Biochemist: The target is a transcriptional regulator from Pedobacter.

Target sequence: MTNHIGQNIRSLRKKQNWSQEKVAKGLEISIPAYSKIETGITDINIDRLHQIAAFFNVSVVDILIDEQAGSKSQEQGMITELKAKLAKREEEYIQLQAKIIDLYEKLKKI

Starting nanobody, numbered sequentially along the chain: QVQLVESGGGLVQAGGSLRLSCTASGRTFSIHLMAWFRQAPGKEREFLATVRWYSGVTYYMDSVKGRFTISRDKGKNTVYLQMDSLKPEDTAVYYCTANTPGPFILDYWGQGTQVTVSS

Predicted structure:
């Protein structure tokens, strides 16, 4: 269940008839690191998700959702909820990054 | 591995506007975040604003909120700083920075572009 992300990524790669090596090179990570992403051994942070989506030219939501399931209205509800969760996570992350940036620059004086 | 080049600086009268651009080249796929700083003569570098590269979510320091707008164009590998209602106190060298995965928060810095606001 939590491994759907890795399986969806694998499906995207196989749909393009690409090797794991090609994708790993494009993401600028090692082949073993990429393989662990597809098998779900390695958790994927939000930055990595965005990079993978950009590489495959899909949305992050496309990676998160099993598109074979549900009616059109259920699918739209899931997309809306996931978009809201992603937006909230992005806002939280930039708040933390900005605080770290500001503090780090101030502390360089010490 | 990433090179940043700022442009759009110059001389402008108080109350005027300028738009700065910063274009990234090299391993730009790794960029997660870009930011703007400035440094006035005799002062320390000041963090102004940042944008999350892929999502476009932005953050502003209170000193520039409402007057400055950061944005980005992924297709052009470019981040912008729109500066409105400029004051002589905004006179500084403006720097573009980028974060990639690694041990440092801000790994890459541009050369800077001079903005001079005359009264």
């Amino acid at each position: 269940m939590t491994n759907h992300i890795g399986q969806n990524i694998r499906s995207l790669r196989k749909k393009q008839n690409w090797s794991q090596e090609k994708v790993a090179k494009g993401l600028e990570i090692s082949i073993p690191a990429y393989s662990k992403i597809e098998t779900g051994i390695t958790d994927i942070n939000i930055d990595r998700l965005h990079q993978i989506a950009a590489f495959f030219n899909v949305s992050v939501v496309d990676i998160l959702i099993d598109e074979q399931a549900g009616s059109k209205s259920q699918e739209q509800g899931m997309i809306t909820e996931l978009k809201a969760k992603l937006a909230k996570r992005e806002e939280e992350y930039i708040q933390l990054q900005a605080k770290i940036i500001d503090l780090y620059e101030k502390l360089k004086k010490i | 591995q990433v090179q940043l080049v700022e442009s759009g600086g110059g001389l402008v009268q108080a109350g005027g506007s300028l738009r700065l651009s910063c274009t990234a080249s090299g391993r730009t796929f790794s960029i997660h975040l870009m930011a703007w700083f400035r440094q006035a003569p005799g002062k320390e570098r000041e963090f102004l604003a940042t944008v999350r590269w892929y999502s476009g979510v932005t953050y502003y320091m209170d000193s520039v909120k409402g007057r400055f707008t950061i944005s980005r164009d992924k297709g052009k590998n470019t981040v912008y700083l729109q500066m409105d209602s400029l004051k002589p106190e905004d006179t500084a060298v403006y720097y573009c920075t980028a974060n990639t995965p690694g041990p440092f928060i801000l790994d890459y810095w541009g050369q800077g572009t001079q903005v001079t606001v005359s009264s």

Structural biologist: The structures and binding changes all come from computational predictions, with nothing measured.

Biochemist: The first trial is L33P+I105E. The binder's L33, in CDR1, rests against target Q97 and I101, and its I105, in CDR3, against target I100 and I101. What is the predicted verdict: tighter, looser or the same?

Structural biologist: Much looser, with no reliable placement of the binder. Burying a charge against isoleucines is probably costly, and proline may distort CDR1, but the effects can't be separated. The starting design remains the reference.

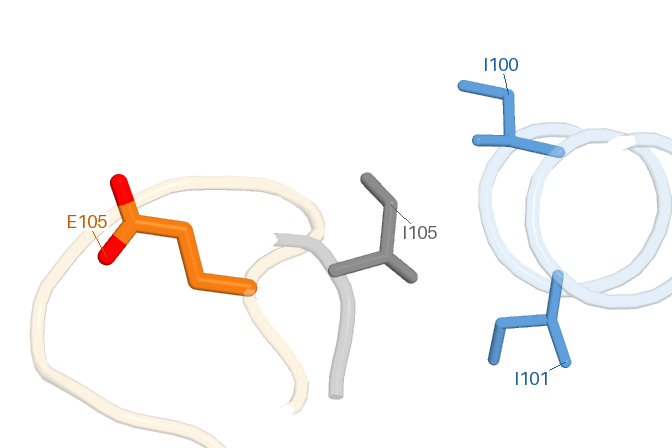
I105E overlaid on the earlier pose near target I100 and I101, with the old side chain gray, the new one orange and the target blue. The close-ups each come from a single predicted structure, whose polar contacts are dashed; some don't hold up in repeat predictions, and the text doesn't count them.

Biochemist: In CDR1, R27 forms a salt bridge with target E28, while F29 touches target L27, Q51 and F55 and hydrogen-bonds to Q51 through the backbone. Does R27Y+F29L enhance predicted binding?

Structural biologist: Yes, and it becomes the reference. Y27 lies against target E28 and hydrogen-bonds to Q51 and the G26 backbone. L29 settles against target Q51, A54 and F55. The pair may fit this largely nonpolar patch well enough to offset the lost salt bridge.

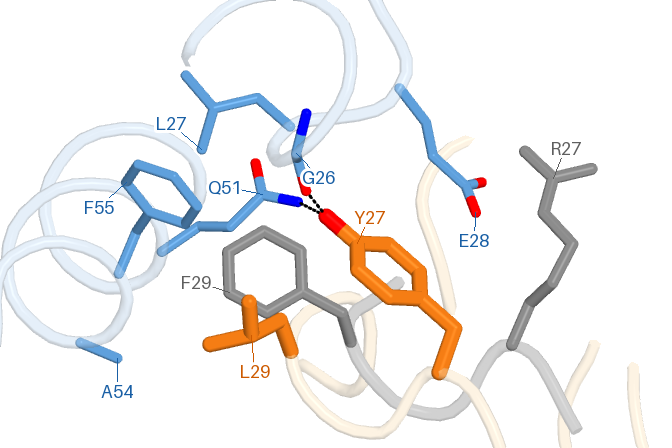
R27Y+F29L with target G26, L27, E28, Q51, A54 and F55.

Biochemist: The binder's P101, in CDR3, makes no lasting target contact. Is P101I a predicted improvement?

Structural biologist: Yes, so it joins the reference. The isoleucine makes no lasting contact here either, but binder L33, F47 and Y54 gain contacts with target I101, D102 and Q51, respectively. Removing proline's backbone constraint may let the binder seat better.

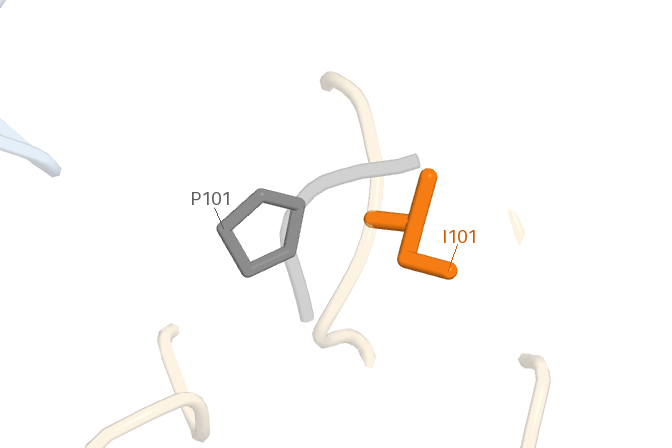
P101I, with no target residue close enough to draw.

Biochemist: Next is Y27Q+Y54R. Y27 touches target E28 and G26, bonding to the latter's backbone, and Y54, in CDR2, lies on target H50, Q51 and A54. What is the computed verdict?

Structural biologist: Much looser. Neither replacement keeps a steady contact, and binder L29 also leaves its patch. The tyrosine rings probably hold this edge down in a way that flexible polar side chains can't.

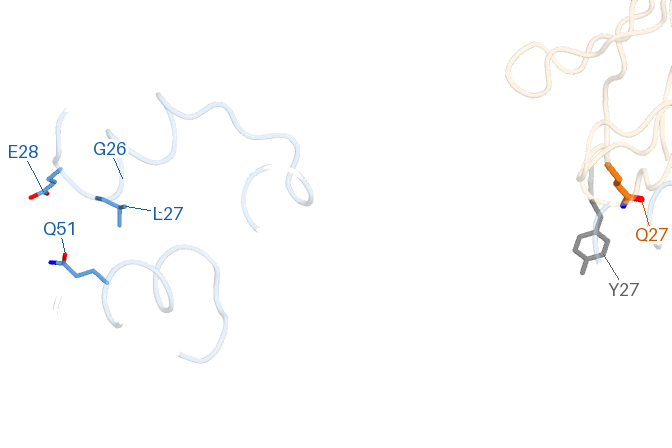
Y27Q with target G26, L27, E28 and Q51.

Biochemist: Is modelled binding enhanced by L29T+V51M? L29 sits against target Q51, A54 and F55, while V51, in CDR2, only grazes target I94.

Structural biologist: No, it is diminished. T29 instead touches and hydrogen-bonds to target E28, and M51 still just grazes I94. Binder Y27 loses its bond to target G26, and binder R52 its salt bridge to target E90. Threonine may be too small and polar for leucine's patch.

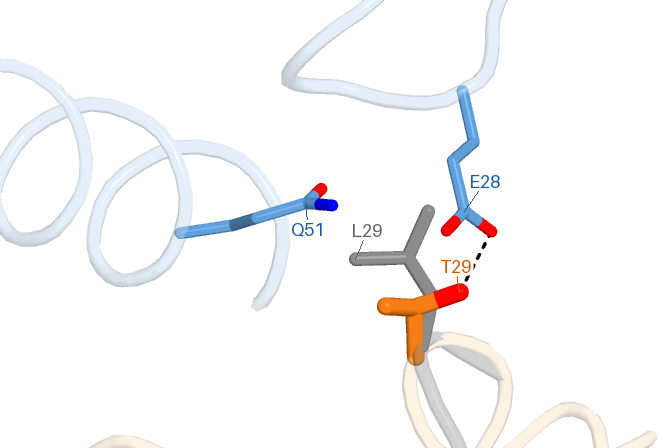
L29T near target E28 and Q51, with the old binder overlaid on the new pose.

Biochemist: Does L29I+F104W improve predicted binding? L29 has those same partners, and F104, in CDR3, touches target I100 and Y104.

Structural biologist: No, it's a regression. I29 retains only target F55, while W104 touches target I100 and I101. Isoleucine branches closer to the backbone than leucine, so shape may matter as well as hydrophobicity, though tryptophan could share the blame.

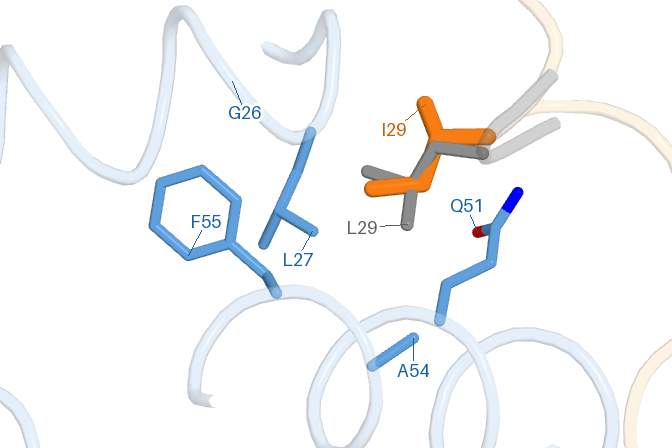
L29I with target G26, L27, Q51, A54 and F55.

Biochemist: L29N+Y59G changes that leucine along with a CDR2 tyrosine lying across target I94, Q95 and A98. Is the prediction tighter, looser or unchanged?

Structural biologist: Far looser, and the binder's position becomes uncertain. Asparagine is polar and glycine has no side chain, so nonpolar packing is probably lost at separate sites.

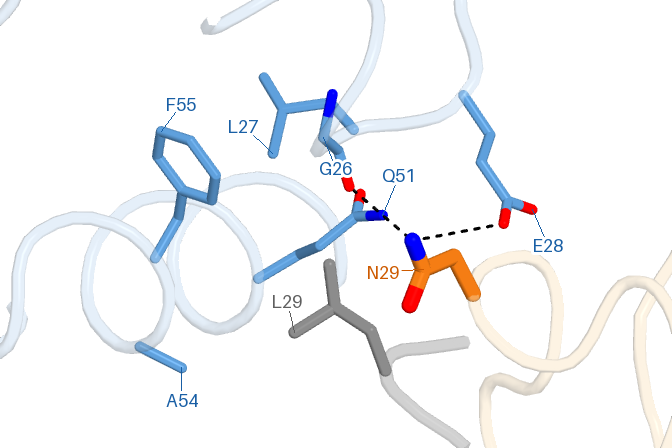
L29N with target G26, L27, E28, Q51, A54 and F55.

Biochemist: In CDR3, F104 meets target I100 and Y104, and L106 meets target I101 and E105. Does F104W+L106S enhance computed binding?

Structural biologist: No, it is greatly diminished, and no dependable complex emerges. W104 still allowed a defined complex alongside I29, which casts suspicion on serine: it would offer little cover for target I101.

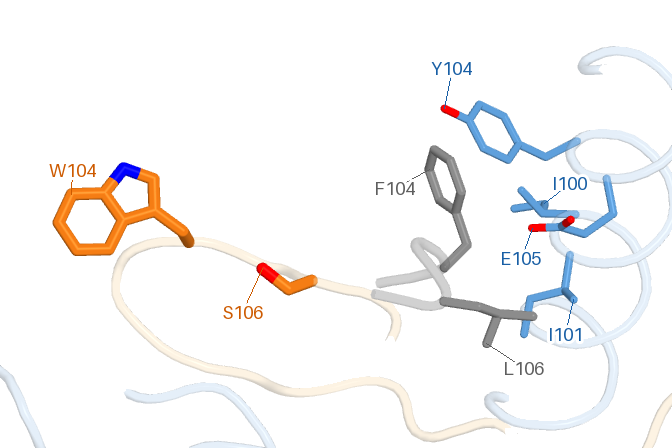
F104W+L106S overlaid on the earlier pose near target I100, I101, Y104 and E105.

Biochemist: S30, in CDR1, only brushes target Q51, and F104 again lies on target I100 and Y104. Is S30R+F104I a predicted improvement?

Structural biologist: No, a regression. R30 gains a salt bridge with target E28 and I104 keeps phenylalanine's partners, but framework F47 loses target I101. An exposed salt bridge competes with water and may be too little compensation.

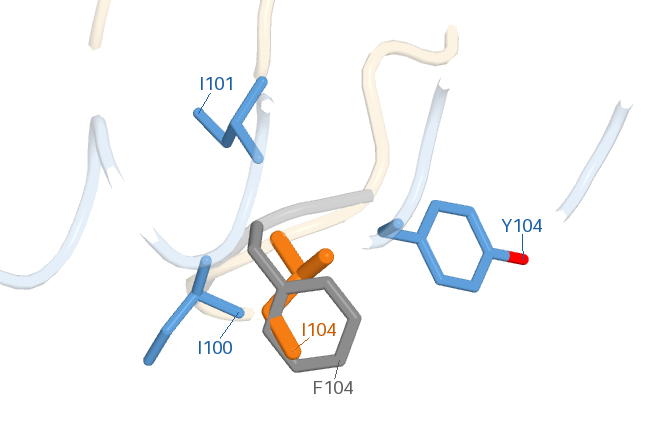
F104I with target I100, I101 and Y104.

Biochemist: What is the modelled verdict on S30N alone, replacing that serine at the fringe of target Q51?

Structural biologist: Looser. N30 adds a hydrogen bond to target E28, so the contacts don't explain the decline. The version carrying P101I remains the reference.

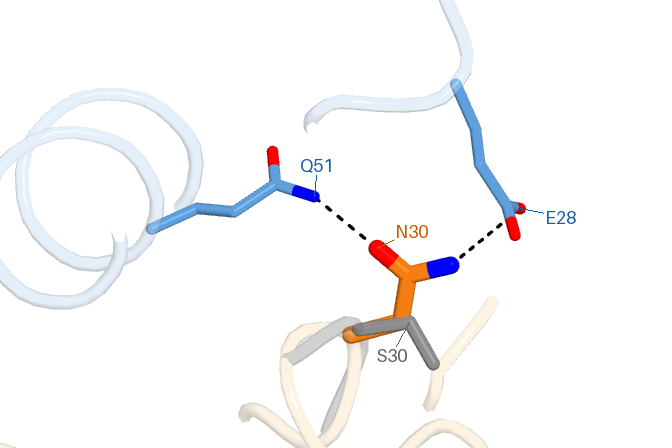
S30N with target E28 and Q51.

Biochemist: In CDR3, N99 skims target Q97 and T100 has no regular partner. Does N99A+T100K enhance predicted binding?

Structural biologist: Yes, and both are carried forward. Neither new residue holds on to the target. Binder S30 and H32 gain hydrogen bonds to target Q51 and Q97, respectively, and F37 gains target I101, although other packing is lost. The benefit seems indirect, perhaps through loop shape, and can't be assigned to either mutation.

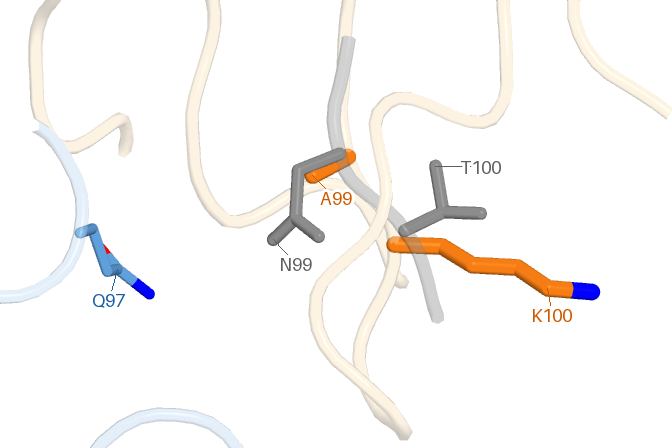
N99A+T100K with target Q97.

Biochemist: In this reference, S30 hydrogen-bonds to target Q51, and F104 touches target Q97, I100 and I101. Is S30N+F104R a computed improvement?

Structural biologist: Yes, giving a new reference. N30 only brushes target E28 and Q51, and R104 has no steady contact, but binder I105 now lies against target I100, I101 and Y104. Arginine may favor the solvent and leave that patch to its neighbor. S30N alone was unfavorable earlier, which points toward F104R, but the background has changed too.

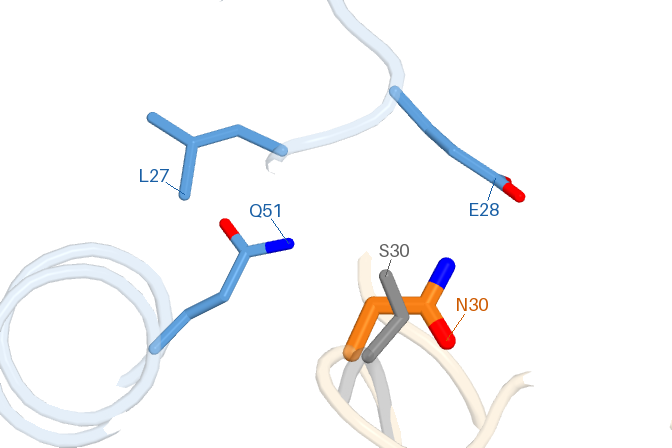
S30N with target L27, E28 and Q51.

Biochemist: Now take L29W+Y59D. L29 still contacts target Q51, A54 and F55, and Y59 covers target I94, Q95 and A98. Which way does predicted binding go?

Structural biologist: Much looser, without a trustworthy binding arrangement. Tryptophan may be too bulky for leucine's site, and aspartate would put a charge on a mostly nonpolar helix face. Either could be responsible.

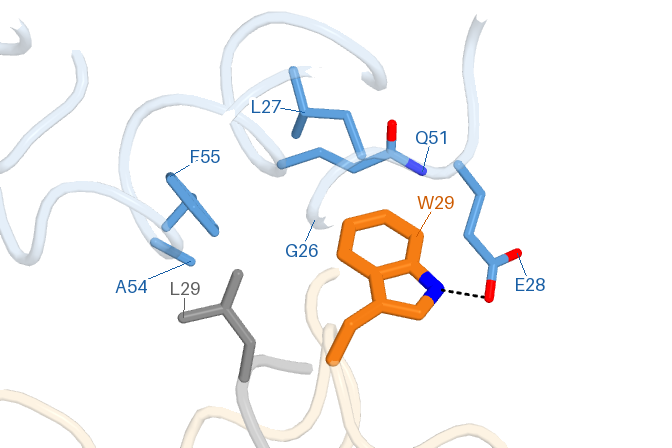
L29W with target G26, L27, E28, Q51, A54 and F55.

Biochemist: Does L29N+I101V enhance modelled binding? L29 occupies its usual patch, and the binder's I101 by now reaches target D47, R48 and Q51.

Structural biologist: No, it is sharply diminished. V101 keeps those partners, but N29 only skims target G26 and Q51, and binder Y27 loses its hydrogen bonds and its hold on target E28. That suggests leucine also helps position the neighboring tyrosine.

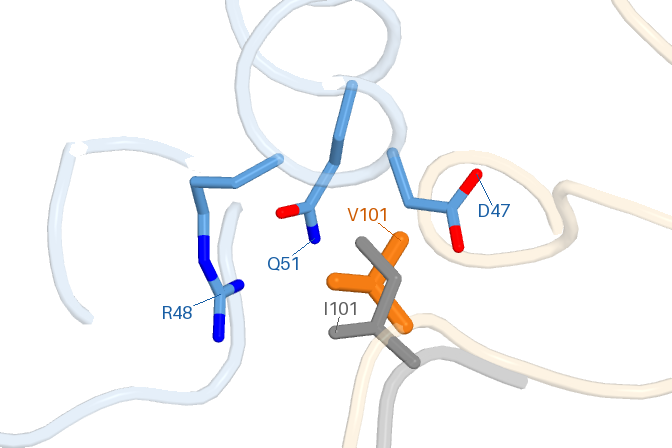
I101V with target D47, R48 and Q51.

Biochemist: Y27 lies on target E28 and bonds to G26 and Q51, while L33 touches target Q97. Is Y27D+L33D a predicted improvement?

Structural biologist: No, a large regression, with the binder's placement unresolved. D27 could be repelled by target E28, and D33 would bring a charge close to the nonpolar target I101.

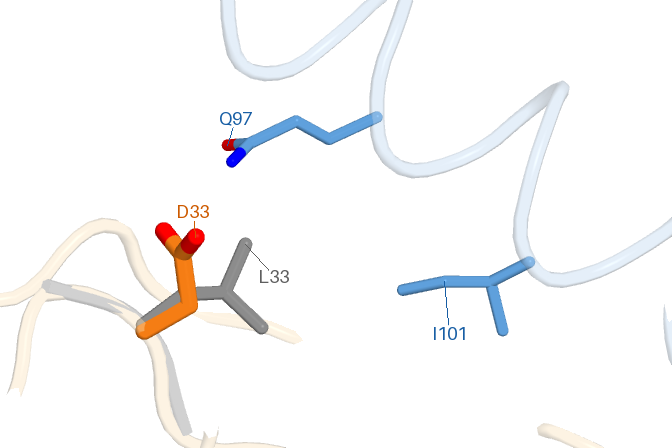
L33D overlaid on the earlier pose near target Q97 and I101.

Biochemist: L29F+I101P restores starting residues, replacing the leucine on target Q51, A54 and F55 and the isoleucine on target D47, R48 and Q51. What is the computed verdict?

Structural biologist: Much looser. F29 keeps leucine's partners, but P101 retains only target Q51. Binder Y27 and H32 lose their hydrogen bonds to target Q51 and Q97, respectively. This agrees with the earlier gain from P101I, though phenylalanine may contribute.

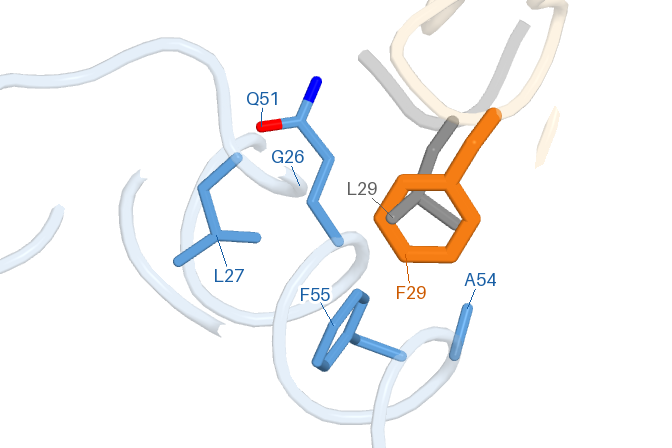
L29F with target G26, L27, Q51, A54 and F55.

Biochemist: Y27R+L29F also restores starting residues, where Y27 engages target G26, E28 and Q51 and L29 engages Q51, A54 and F55. Is predicted binding enhanced?

Structural biologist: No, greatly diminished. R27 recovers the salt bridge to target E28 but lacks tyrosine's bonds to G26 and Q51, and F29 misses A54. Extra hydrogen bonds from binder N30 don't compensate. Again, the tyrosine and leucine pair seems to fit better.

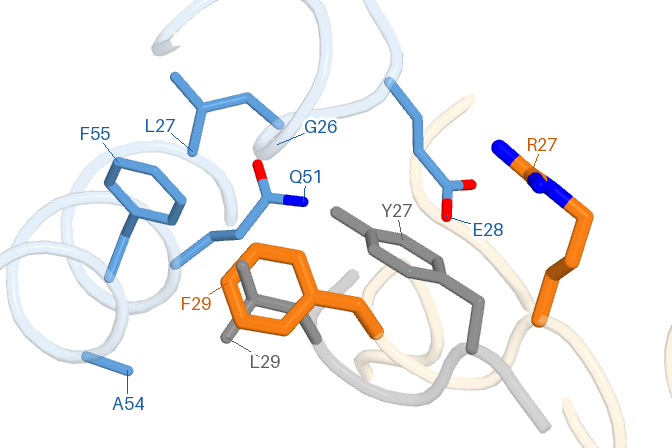
Y27R+L29F with target G26, L27, E28, Q51, A54 and F55.

Biochemist: Does Y27Q+N30Y improve modelled binding? Y27 has the same partners, and N30 makes only glancing contact with target E28 and Q51.

Structural biologist: No, it's a large regression. Q27 hydrogen-bonds to target E28 and Y30 leans on it, but the bonds to target G26 and Q51 disappear, as does binder H32's bond to Q97. A tyrosine at 30 apparently can't stand in for one at 27.

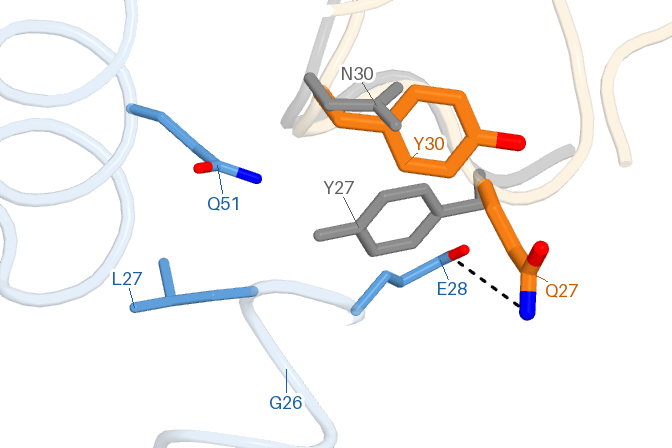
Y27Q+N30Y with target G26, L27, E28 and Q51.

Biochemist: Y27R+L33E replaces the tyrosine on target G26, E28 and Q51 and the leucine on target Q97. Is predicted binding tighter, looser or the same?

Structural biologist: Far looser, with no credible docking position. R27 allowed a defined complex before, so glutamate near target I101 is the likelier disruption. Every variant replacing L33 has lost its placement, though each carried another mutation.

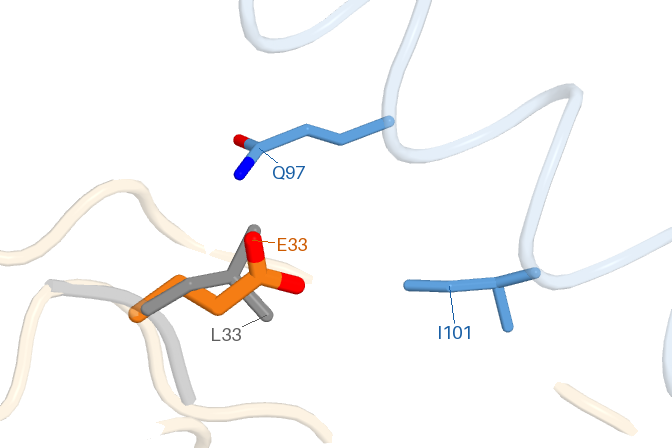
L33E overlaid on the earlier pose near target Q97 and I101.

Biochemist: Which design is best overall?

Structural biologist: The one carrying R27Y+F29L+S30N+N99A+T100K+P101I+F104R. It is predicted to bind far better than the starting design, with a confidently modelled interface.

Its sequence is: QVQLVESGGGLVQAGGSLRLSCTASGYTLNIHLMAWFRQAPGKEREFLATVRWYSGVTYYMDSVKGRFTISRDKGKNTVYLQMDSLKPEDTAVYYCTAAKIGPRILDYWGQGTQVTVSS

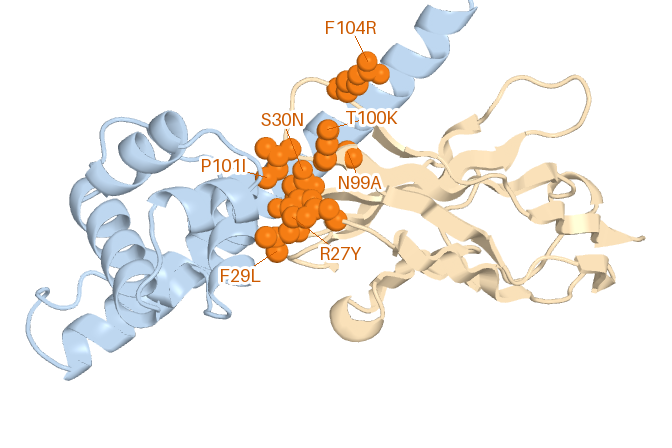
The whole final complex, with the target pale blue, the binder pale orange and side chains differing from the start as orange spheres.

Biochemist: What does this target want from a binder?

Structural biologist: The predictions favor well-fitted packing in two regions. At the first, binder position 27 suits tyrosine, whose ring can cover target E28 while the residue bonds to G26 and Q51. Position 29 suits leucine, against target Q51, A54 and F55. Nearby, binder Y54 covers target H50 and A54, and binder I101 reaches target D47, R48 and Q51.

The second is the helix face around target I94, A98, I100 and I101, met by nonpolar or aromatic side chains at binder L33, F37, F47, Y59, I105 and L106. Binder R52 links the regions through salt bridges to target D47 and E90, and binder R45 pairs with target E105, though neither arginine was varied. Binder A99, K100 and R104 appear to act indirectly.

The predictions argue against proline at binder 101, and against charged or small polar replacements for the packing residues. They also discourage giving up Y27 or L29 for a salt bridge or hydrogen bond to target E28. Most mutations came in pairs, so these preferences are firmer for combinations than for single residues.